# A minibinder against Rep_1

The target is Rep_1 from Bacilli, and the chain used here may be a single domain of the protein.

Target sequence: MKNSYQAQKVIEVVVKEKPKARWLFLTLSTKNAIDGDTLEQNLKHLTESFRRLFKYKKVSKNLIGFMRSTEVTVNKNDGSYNQHMHVLLCVENSYFKNKANYITQEEWINLWQKALQVDYKPVANIKAIKPNKKGDKDIQAAIKETSKYSVKSSDYLTGNHEKDAEIVQDLEQGLYRKRMLSYGGLLKKKHKLLNLDDAEDGNLIQTSDEEKTTEEEQKAHSITAIWNFEKQNYFLKNL

The site combines exposed β-strands, a neighbouring helical face and the loops around them. Against it sits a 79-residue minibinder with three strands and one helix.

Starting binder: MIAILELRLRLPSGKTAPMRQVFIEEENGERKPVIVRVFISGLSEEEIEEVIESIYRLKEKQPYYDRILKRYFERLRRR

This is the structural model for those sequences.
């Protein structure tokens, strides 16, 4: 079952249970990573920082639930990796009705900076979705955006085989067994209740039936080989 | 789109080693192998040589991988 279809089912159930709830679209970003080790560290940090952000009382006070996706793109000018999250938020109507509950764009940036534990001003962007027919279309667009693939080939391939292999290796390292789509609060409850398939591995295939690969085995020394398109075979990677 | 196949490579000695094969599907629909990694902790030098030889023979299994990948990438496409 496709991620966007599963998300639509979850949101339909949530809207029925909470017909006066309001929706927002939040984008969160952090500094670009220069290599695969940094990408892996940044993705872990991004997830941890997201958890901290949503534990703050001002954020959690009126939160009904969320759908979150993590995306990675490649800056083709300098080869660095941009990591960001798209979050579809469901909040109580009181979030908008009481000025003390409302979180401004500047407040979102400050809270995100605090959650990231950084000195620089990070990117955080919030857009409220209106409760009307246009807003219904905006929710559908947000579902598509948050449920799309986290890495498209057009977002990272340069056409240079050596650079592309390096990028693919970095993406494999950073994305391996990472949960790229996550639900929280009431949306998580409904996702479980509907017995929907777990879709966070949607960009990555699992895995042997025999024995699961252990964390210790993954930290072991490895042999890496890169496909050579002219020779039509793998060649061992020299350091 | 990227696909990572997580497998265990069976060696002539009977041991297995964890293996990740990374494939891409380009916008034209062409699926290509890119990288393989095999984790070699606990293997002897002779067994490591077996891993290397096995890597060079992985192309012989490409039709099997292509069937898996075709279904996988088709499932991943958004609507």
């Amino acid at each position: 079952m496709k991620n966007s279809y599963q998300a639509q089912k979850v949101i339909e159930v949530v809207v029925k249970e909470k017909p006066k709830a309001r929706w927002l679209f939040l984008t969160l970003s952090t500094k670009n990573a220069i290599d695969g080790d940094t990408l892996e560290q940044n993705l872990k940090h991004l997830t941890e920082s997201f958890r901290r952000l949503f534990k703050y009382k001002k954020v959690s006070k009126n939160l009904i639930g969320f759908m979150r996706s993590t995306e990675v793109t490649v800056n083709k000018n300098d080869g660095s990796y941009n990591q960001h999250m798209h979050v579809l938020l469901c909040v109580e109507n009181s979030y908008f009705k009481n000025k003390a509950n409302y979180i401004t764009q500047e407040e979102w940036i400050n809270l995100w900076q605090k959650a990231l534990q950084v000195d620089y001003k990070p990117v955080a962007n919030i857009k409220a979705i209106k409760p009307n027919k246009k807003g219904d279309k905006d929710i559908q667009a947000a579902i598509k955006e948050t449920s799309k693939y986290s890495v498209k080939s057009s977002d990272y391939l340069t056409g240079n085989h050596e650079k592309d292999a390096e990028i693919v290796q970095d993406l494999e390292q950073g994305l391996y067994r990472k949960r790229m789509l996550s639900y929280g609060g009431l949306l998580k409850k409904k996702h479980k209740l509907l017995n929907l398939d777990d879709a966070e591995d949607g960009n990555l295939i699992q895995t042997s039936d025999e024995e699961k690969t252990t964390e210790e085995e993954q930290k072991a020394h490895s042999i890496t080989a890169i496909w050579n398109f002219e020779k039509q075979n793998y060649f061992l990677k020299n350091l | 789109m990227i696909a990572i196949l997580e497998l265990r490579l069976r060696l002539p000695s009977g041991k297995t080693a964890p293996m990740r094969q990374v494939f891409i599907e380009e916008e034209n629909g062409e699926r290509k192998p890119v990288i393989v990694r095999v984790f070699i902790s606990g293997l002897s030098e002779e067994e490591i040589e077996e891993v290397i030889e096995s890597i060079y023979r992985l192309k012989e299994k490409q039709p099997y991988y292509d069937r898996i990948l075709k279904r996988y990438f088709e499932r991943l496409r958004r609507r």

Every structure and binding outcome described here is computed, and none is measured. Each round modifies the reference, meaning the best design so far. Substituted residues always belong to the binder, and the partners they touch belong to the target.

1. R8→T, R20→I and K59→Y replace three basic residues. R8 and R20, on the first two strands, form salt bridges with E217 and E172 respectively, while helical K59 lies against W227 and N233. The predicted verdict is strongly detrimental. No reliable pose emerges, so the loss of the two charge pairs is only a plausible cause.

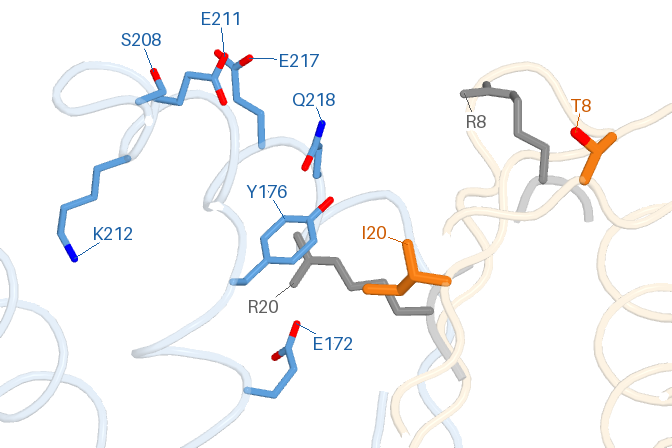
R8→T and R20→I near target E172, Y176 and E217, with old side chains gray, new ones orange and target residues blue. In every panel, a dashed line is a polar contact in that particular model; the description keeps to bonds found in a majority of the models.

2. E25→M, V34→L and E74→D involve one substantial contact: V34, on strand 3, rests on A165 and V168 and pairs its backbone with W227. E25 grazes S153, and E74 has no steady partner. Following these substitutions, the binder is expected to bind about as strongly as before, and the reference stays. L34 keeps V168 and the backbone bond, apparently doing much the same job as valine.

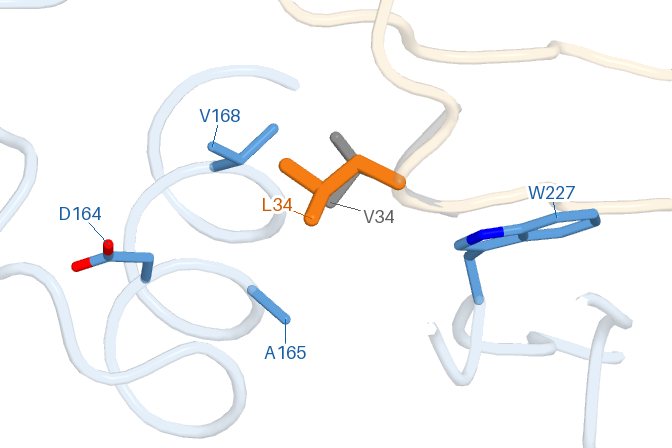
V34→L beside target D164, A165, V168 and W227.

3. E6→Q comes with L7→F and E25→Q. On strand 1, E6 hydrogen-bonds to Y176 and T213 and pairs with R177, whereas L7 has no steady contact. Predicted affinity is essentially flat, and nothing is carried forward. Q6 retains only Y176, while F7 reaches D209. Either the R177 salt bridge matters little or new contacts offset its loss.

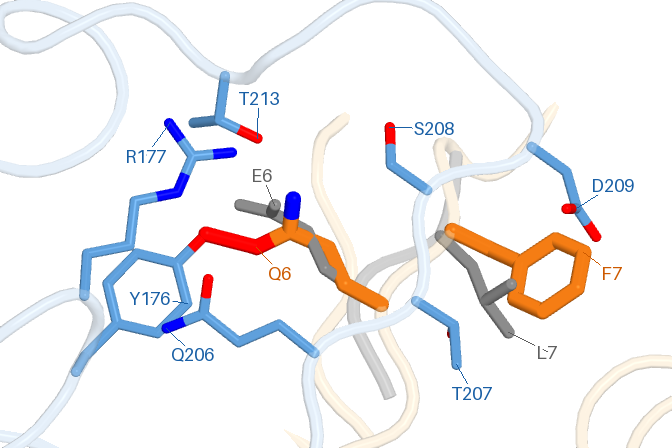
E6→Q and L7→F near target Y176, R177, D209 and T213.

4. A3→V, V34→F and L76→N alter three separate places. A3 on strand 1 brushes N203 and I205, V34 sits on A165 and V168, and helical L76 touches Y149. In silico, the set should raise affinity greatly, and it becomes the reference.

F34 keeps the W227 backbone bond and spreads across L157, H161, D164, V168 and F229, suggesting that the ring fills a recess that valine and leucine cannot span. V3 settles onto I205, and N76 hydrogen-bonds to target K2. All three make new contacts, so none can take sole credit.

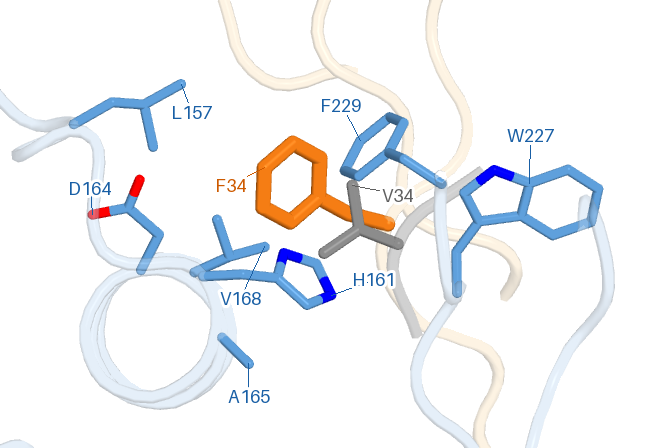
V34→F among target L157, H161, D164, V168, W227 and F229.

5. L7→M, R20→Y and E27→A are made on this new reference. Here L7 touches T207, loop residue E27 skims K152, and R20 pairs with E172, lies on Y176 and hydrogen-bonds to Q218. Against the reference, the variant loses heavily on predicted affinity. Y20 still contacts E172 and Y176, but a neutral hydrogen bond may be a poor replacement for a salt bridge. M7 also lets go of T207.

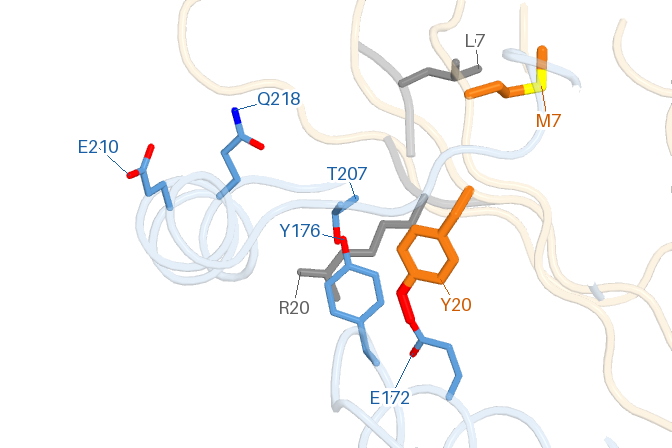
R20→Y and L7→M near target E172, Y176, T207 and Q218.

6. R20→F, E26→S and F73→I change the same arginine, a strand 2 glutamate bonded to S153, and a helical ring resting on I205. Compared with the reference, they are predicted to reduce affinity sharply. F20 lies against Y176 and T213 but leaves E172, S26 loses S153, and I73 keeps I205. Binder I4 also loses its backbone bond to I205, so the cost may be spread over several polar contacts.

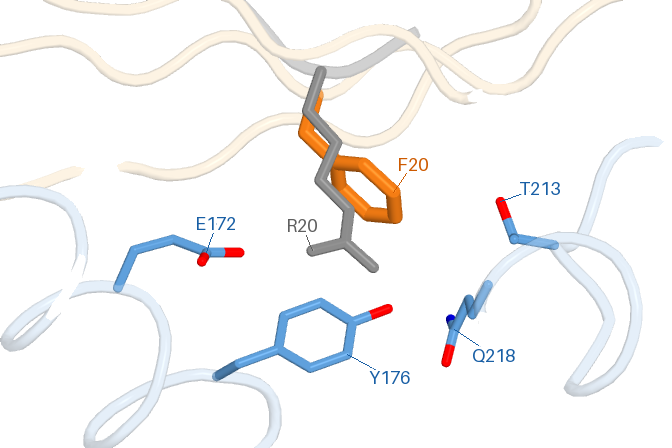
R20→F beside target E172, Y176, T213 and Q218.

7. L5→M and L7→Y replace leucines touching I205 and T207, while R37→V replaces a strand 3 arginine that pairs with E172 and leans on T224. The computed effect is severely detrimental. The complex cannot be placed with confidence, though valine could not maintain this second salt bridge to E172.

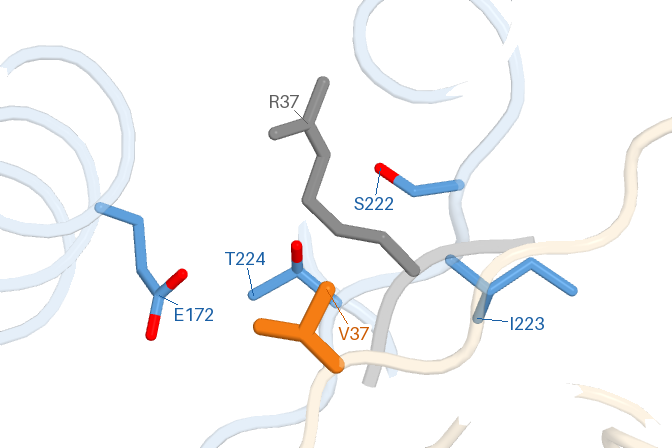
R37→V near target E172, S222, I223 and T224.

8. E6→N is combined with P33→F and V38→I on strand 3. E6 bonds to Y176, Q206, T213 and R177, P33 rests on W227, and V38 pairs its backbone with I223. Predicted affinity goes up, and all three substitutions enter the reference.

N6 keeps a hydrogen bond to Y176, adds bonds with T207 and touches D209. F33 and I38 retain their predecessors' partners. Binder I2 gains a backbone bond to N203 as I4 loses one, which suggests that strand 1 reseats along the target. The individual contributions cannot be separated.

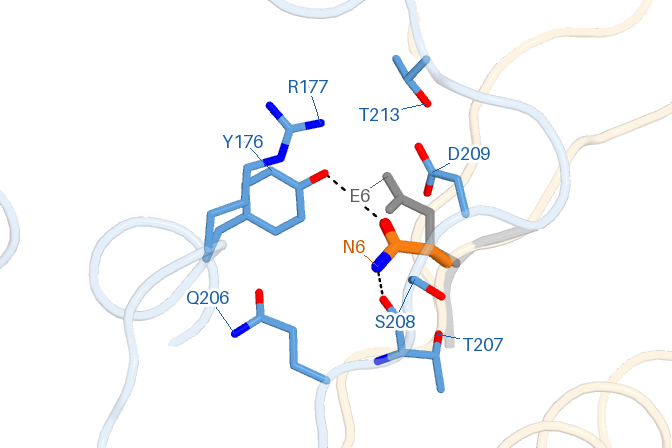
E6→N among target Y176, R177, Q206, T207 and D209.

9. I2→W, L5→T and V36→I all fall on strands that pair with the target. I2 nestles against Y156 and L204, L5 touches T207, and V36 bonds to the A225 backbone and contacts Y234. In silico, these should lower affinity greatly. No dependable pose results, perhaps because larger side chains at 2 and 36 hold the paired backbones apart.

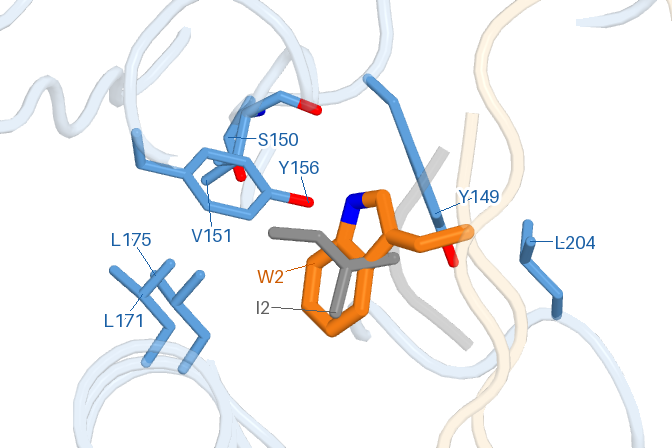
I2→W among target Y149, Y156, L171 and L204.

10. R20→N, F33→Y and I35→M replace the arginine on E172, the ring on W227, and a strand 3 isoleucine touching Q169 and T224. The variant loses to the reference on modelled affinity. N20 hydrogen-bonds to E172, Y33 stays on W227, and M35 trades T224 for V168 and E172. The missing charge may again contribute, as may the loss of a strand-favoring β-branched residue.

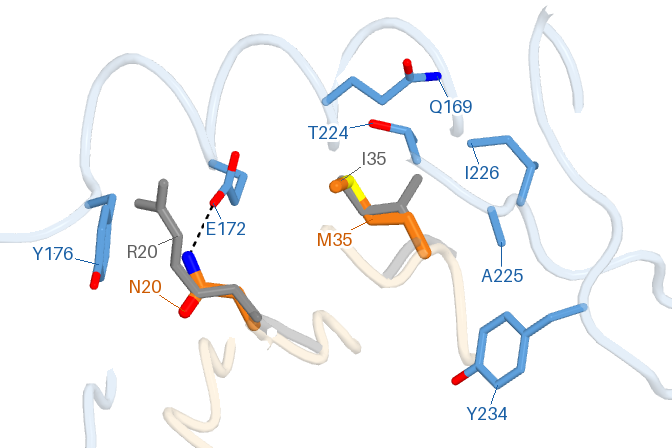
I35→M and R20→N near target Q169, E172, Y176 and T224.

11. R8→K, T16→K and I35→E come next. R8 now pairs with E211, T16 on strand 2 has no steady partner, and I35 lies against Q169 and T224. Together they are predicted to reduce affinity markedly. Without a trustworthy pose, I can only suspect that glutamate is unwelcome on a packed surface near the acidic E172.

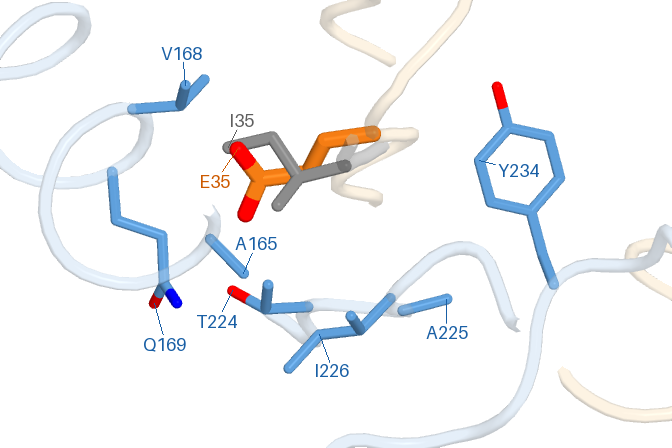
I35→E laid onto the earlier design's pose, near target V168, Q169 and T224.

12. F33→K, S41→W and Y56→I sample strand, loop and helix. F33 covers W227, S41 lightly meets E216, E217, A220 and H221, and Y56 contacts N233 and F235. The predicted verdict is strongly detrimental, with no well-defined complex. Removing two aromatic contacts could be responsible, as could crowding the loop with tryptophan.

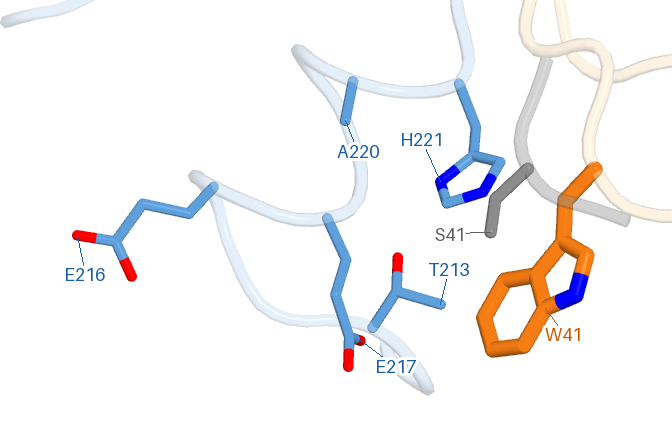
S41→W near target E216, E217, A220 and H221.

13. E26→K, F33→Y and R79→F affect the hydrogen bond to S153, the packing on W227 and a faint terminal contact with N195. Following them, the binder is expected to bind far more weakly. K26 only grazes S153 and L157, Y33 leaves W227 to brush F229, and F79 meets target K2. Since Y33 keeps W227 in round 10, the hydroxyl alone seems unlikely to explain that departure.

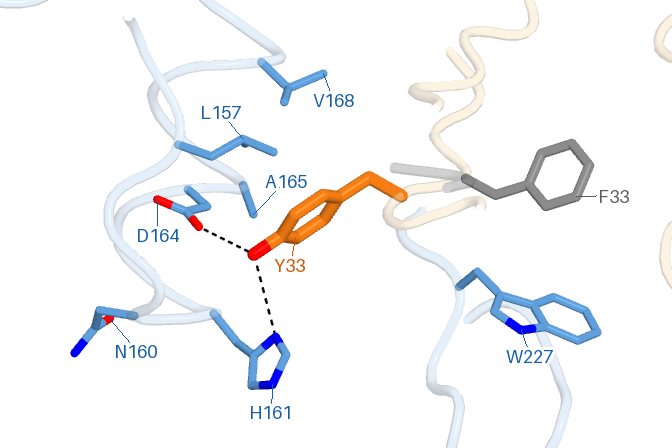
F33→Y with target L157, H161, D164 and W227.

14. N6→E, I35→P and F39→N replace strand residues that contact Y176 and T207, Q169 and T224, and S222, respectively. Predicted affinity is far down, and no pose is convincing. Earlier references accommodate E6, so proline is a likelier suspect: it lacks an amide hydrogen and could distort strand 3.

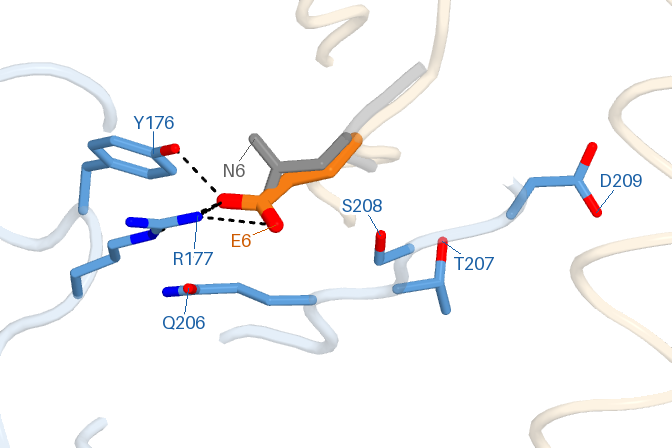
N6→E near target Y176, R177, T207 and D209.

15. V3→W, E26→Y and Y56→L change residues engaging I205, S153, and N233 with F235. In silico, they should lower affinity substantially. The binding mode is unresolved, so contacts offer no explanation, although tryptophan may be too large beside the paired strands.

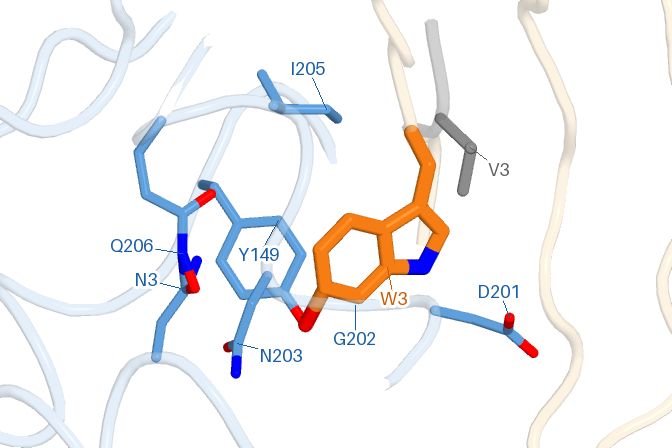
V3→W near target G202, N203, I205 and Q206.

16. V3→A and F33→P restore starting residues at the contacts with I205 and W227, while I35→E revisits the contact with Q169 and T224. Against the reference, the variant loses badly on computed affinity. The pose shifts: A3 leaves I205, E35 lies on T224 and I226, and binder I2 loses Y156 and its N203 backbone bond. P33 still meets W227. A loosened strand 1 and the new charge may both contribute.

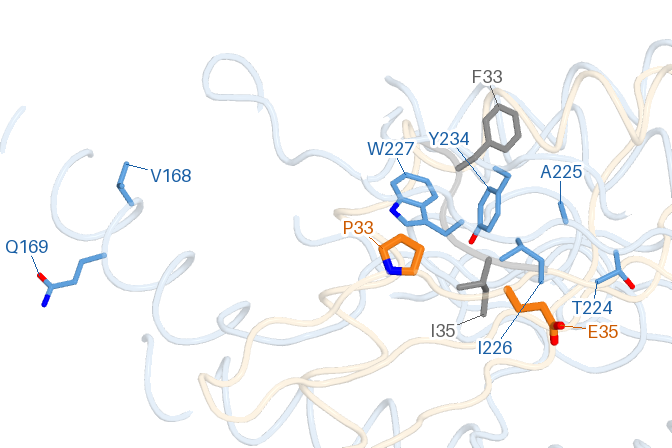
I35→E and F33→P near target Q169, T224, I226 and W227.

17. F33→K joins L58→Y and L69→R in the helix. F33 sits on W227, L58 rests against Y234, and L69 just reaches I205 and T207. Compared with the reference, the set is predicted to reduce affinity steeply. No secure pose is found, but placing charges at two hydrophobic positions could disturb the interface or the binder's own fold.

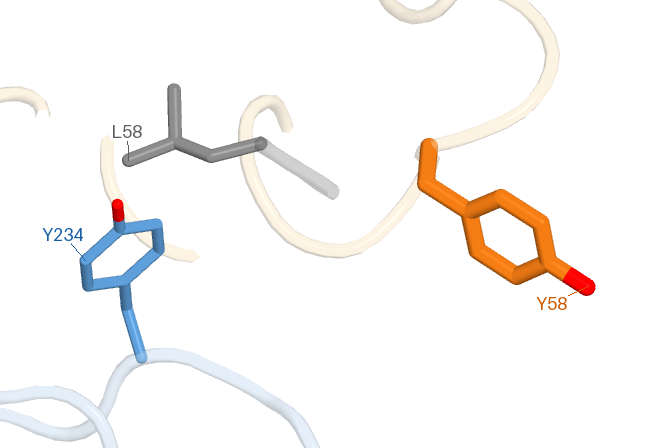
L58→Y laid onto the earlier design's pose, beside target Y234.

18. T16→M, I52→V and R77→K include one firm contact, that of helical I52 with L236. T16 has no steady partner, and R77 skims D197. The computed verdict is detrimental. V52 still touches L236, while M16 and K77 hold nothing steadily. The shorter valine may fit less snugly, but the contacts do not clearly explain the loss.

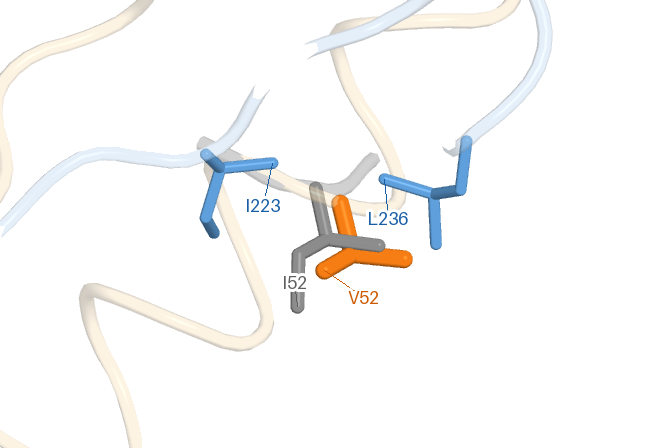
I52→V beside target I223 and L236.

The best design is the reference from round 8, carrying A3→V, E6→N, P33→F, V34→F, V38→I and L76→N. It is predicted to bind far better than the start, and its interface is modelled with confidence.

Final binder: MIVILNLRLRLPSGKTAPMRQVFIEEENGERKFFIVRIFISGLSEEEIEEVIESIYRLKEKQPYYDRILKRYFERNRRR

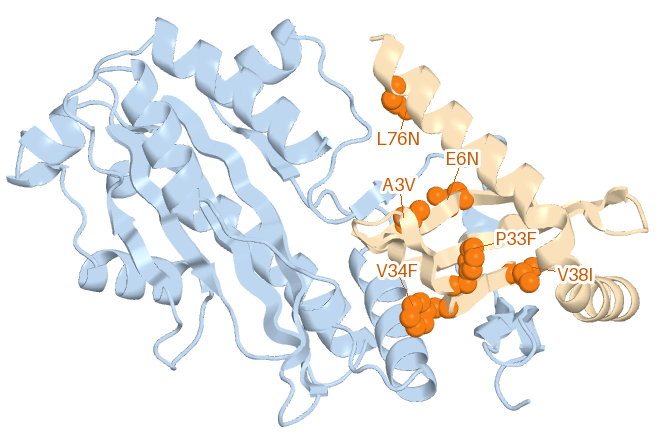
The final complex, with the target pale blue, the binder pale orange and side chains that differ from the start as orange spheres.

The predictions favor a binder that pairs its backbone with two stretches of the target: strand 1 along N203 to T207, and strand 3 with its following loop along H221 to W227. On those binder strands they favor compact β-branched hydrophobics, as at I2, V3, I35, V36 and I38, with phenylalanines at 33 and 34 to cover target W227 and the recess around L157 and V168. Binder I52, I55, Y56 and L58 add hydrophobic cover over target Y234 to L236.

Among polar contacts, the predictions favor binder R20 and R37 both paired with target E172, and binder E26 bonded to target S153. A neutral amide suffices at position 6. They disfavor variants that remove those arginines, put charge at 33 or 35, put proline at 35, or place tryptophan at 2, 3 or 41. Because every substitution is tested alongside others, each of these preferences remains an inference.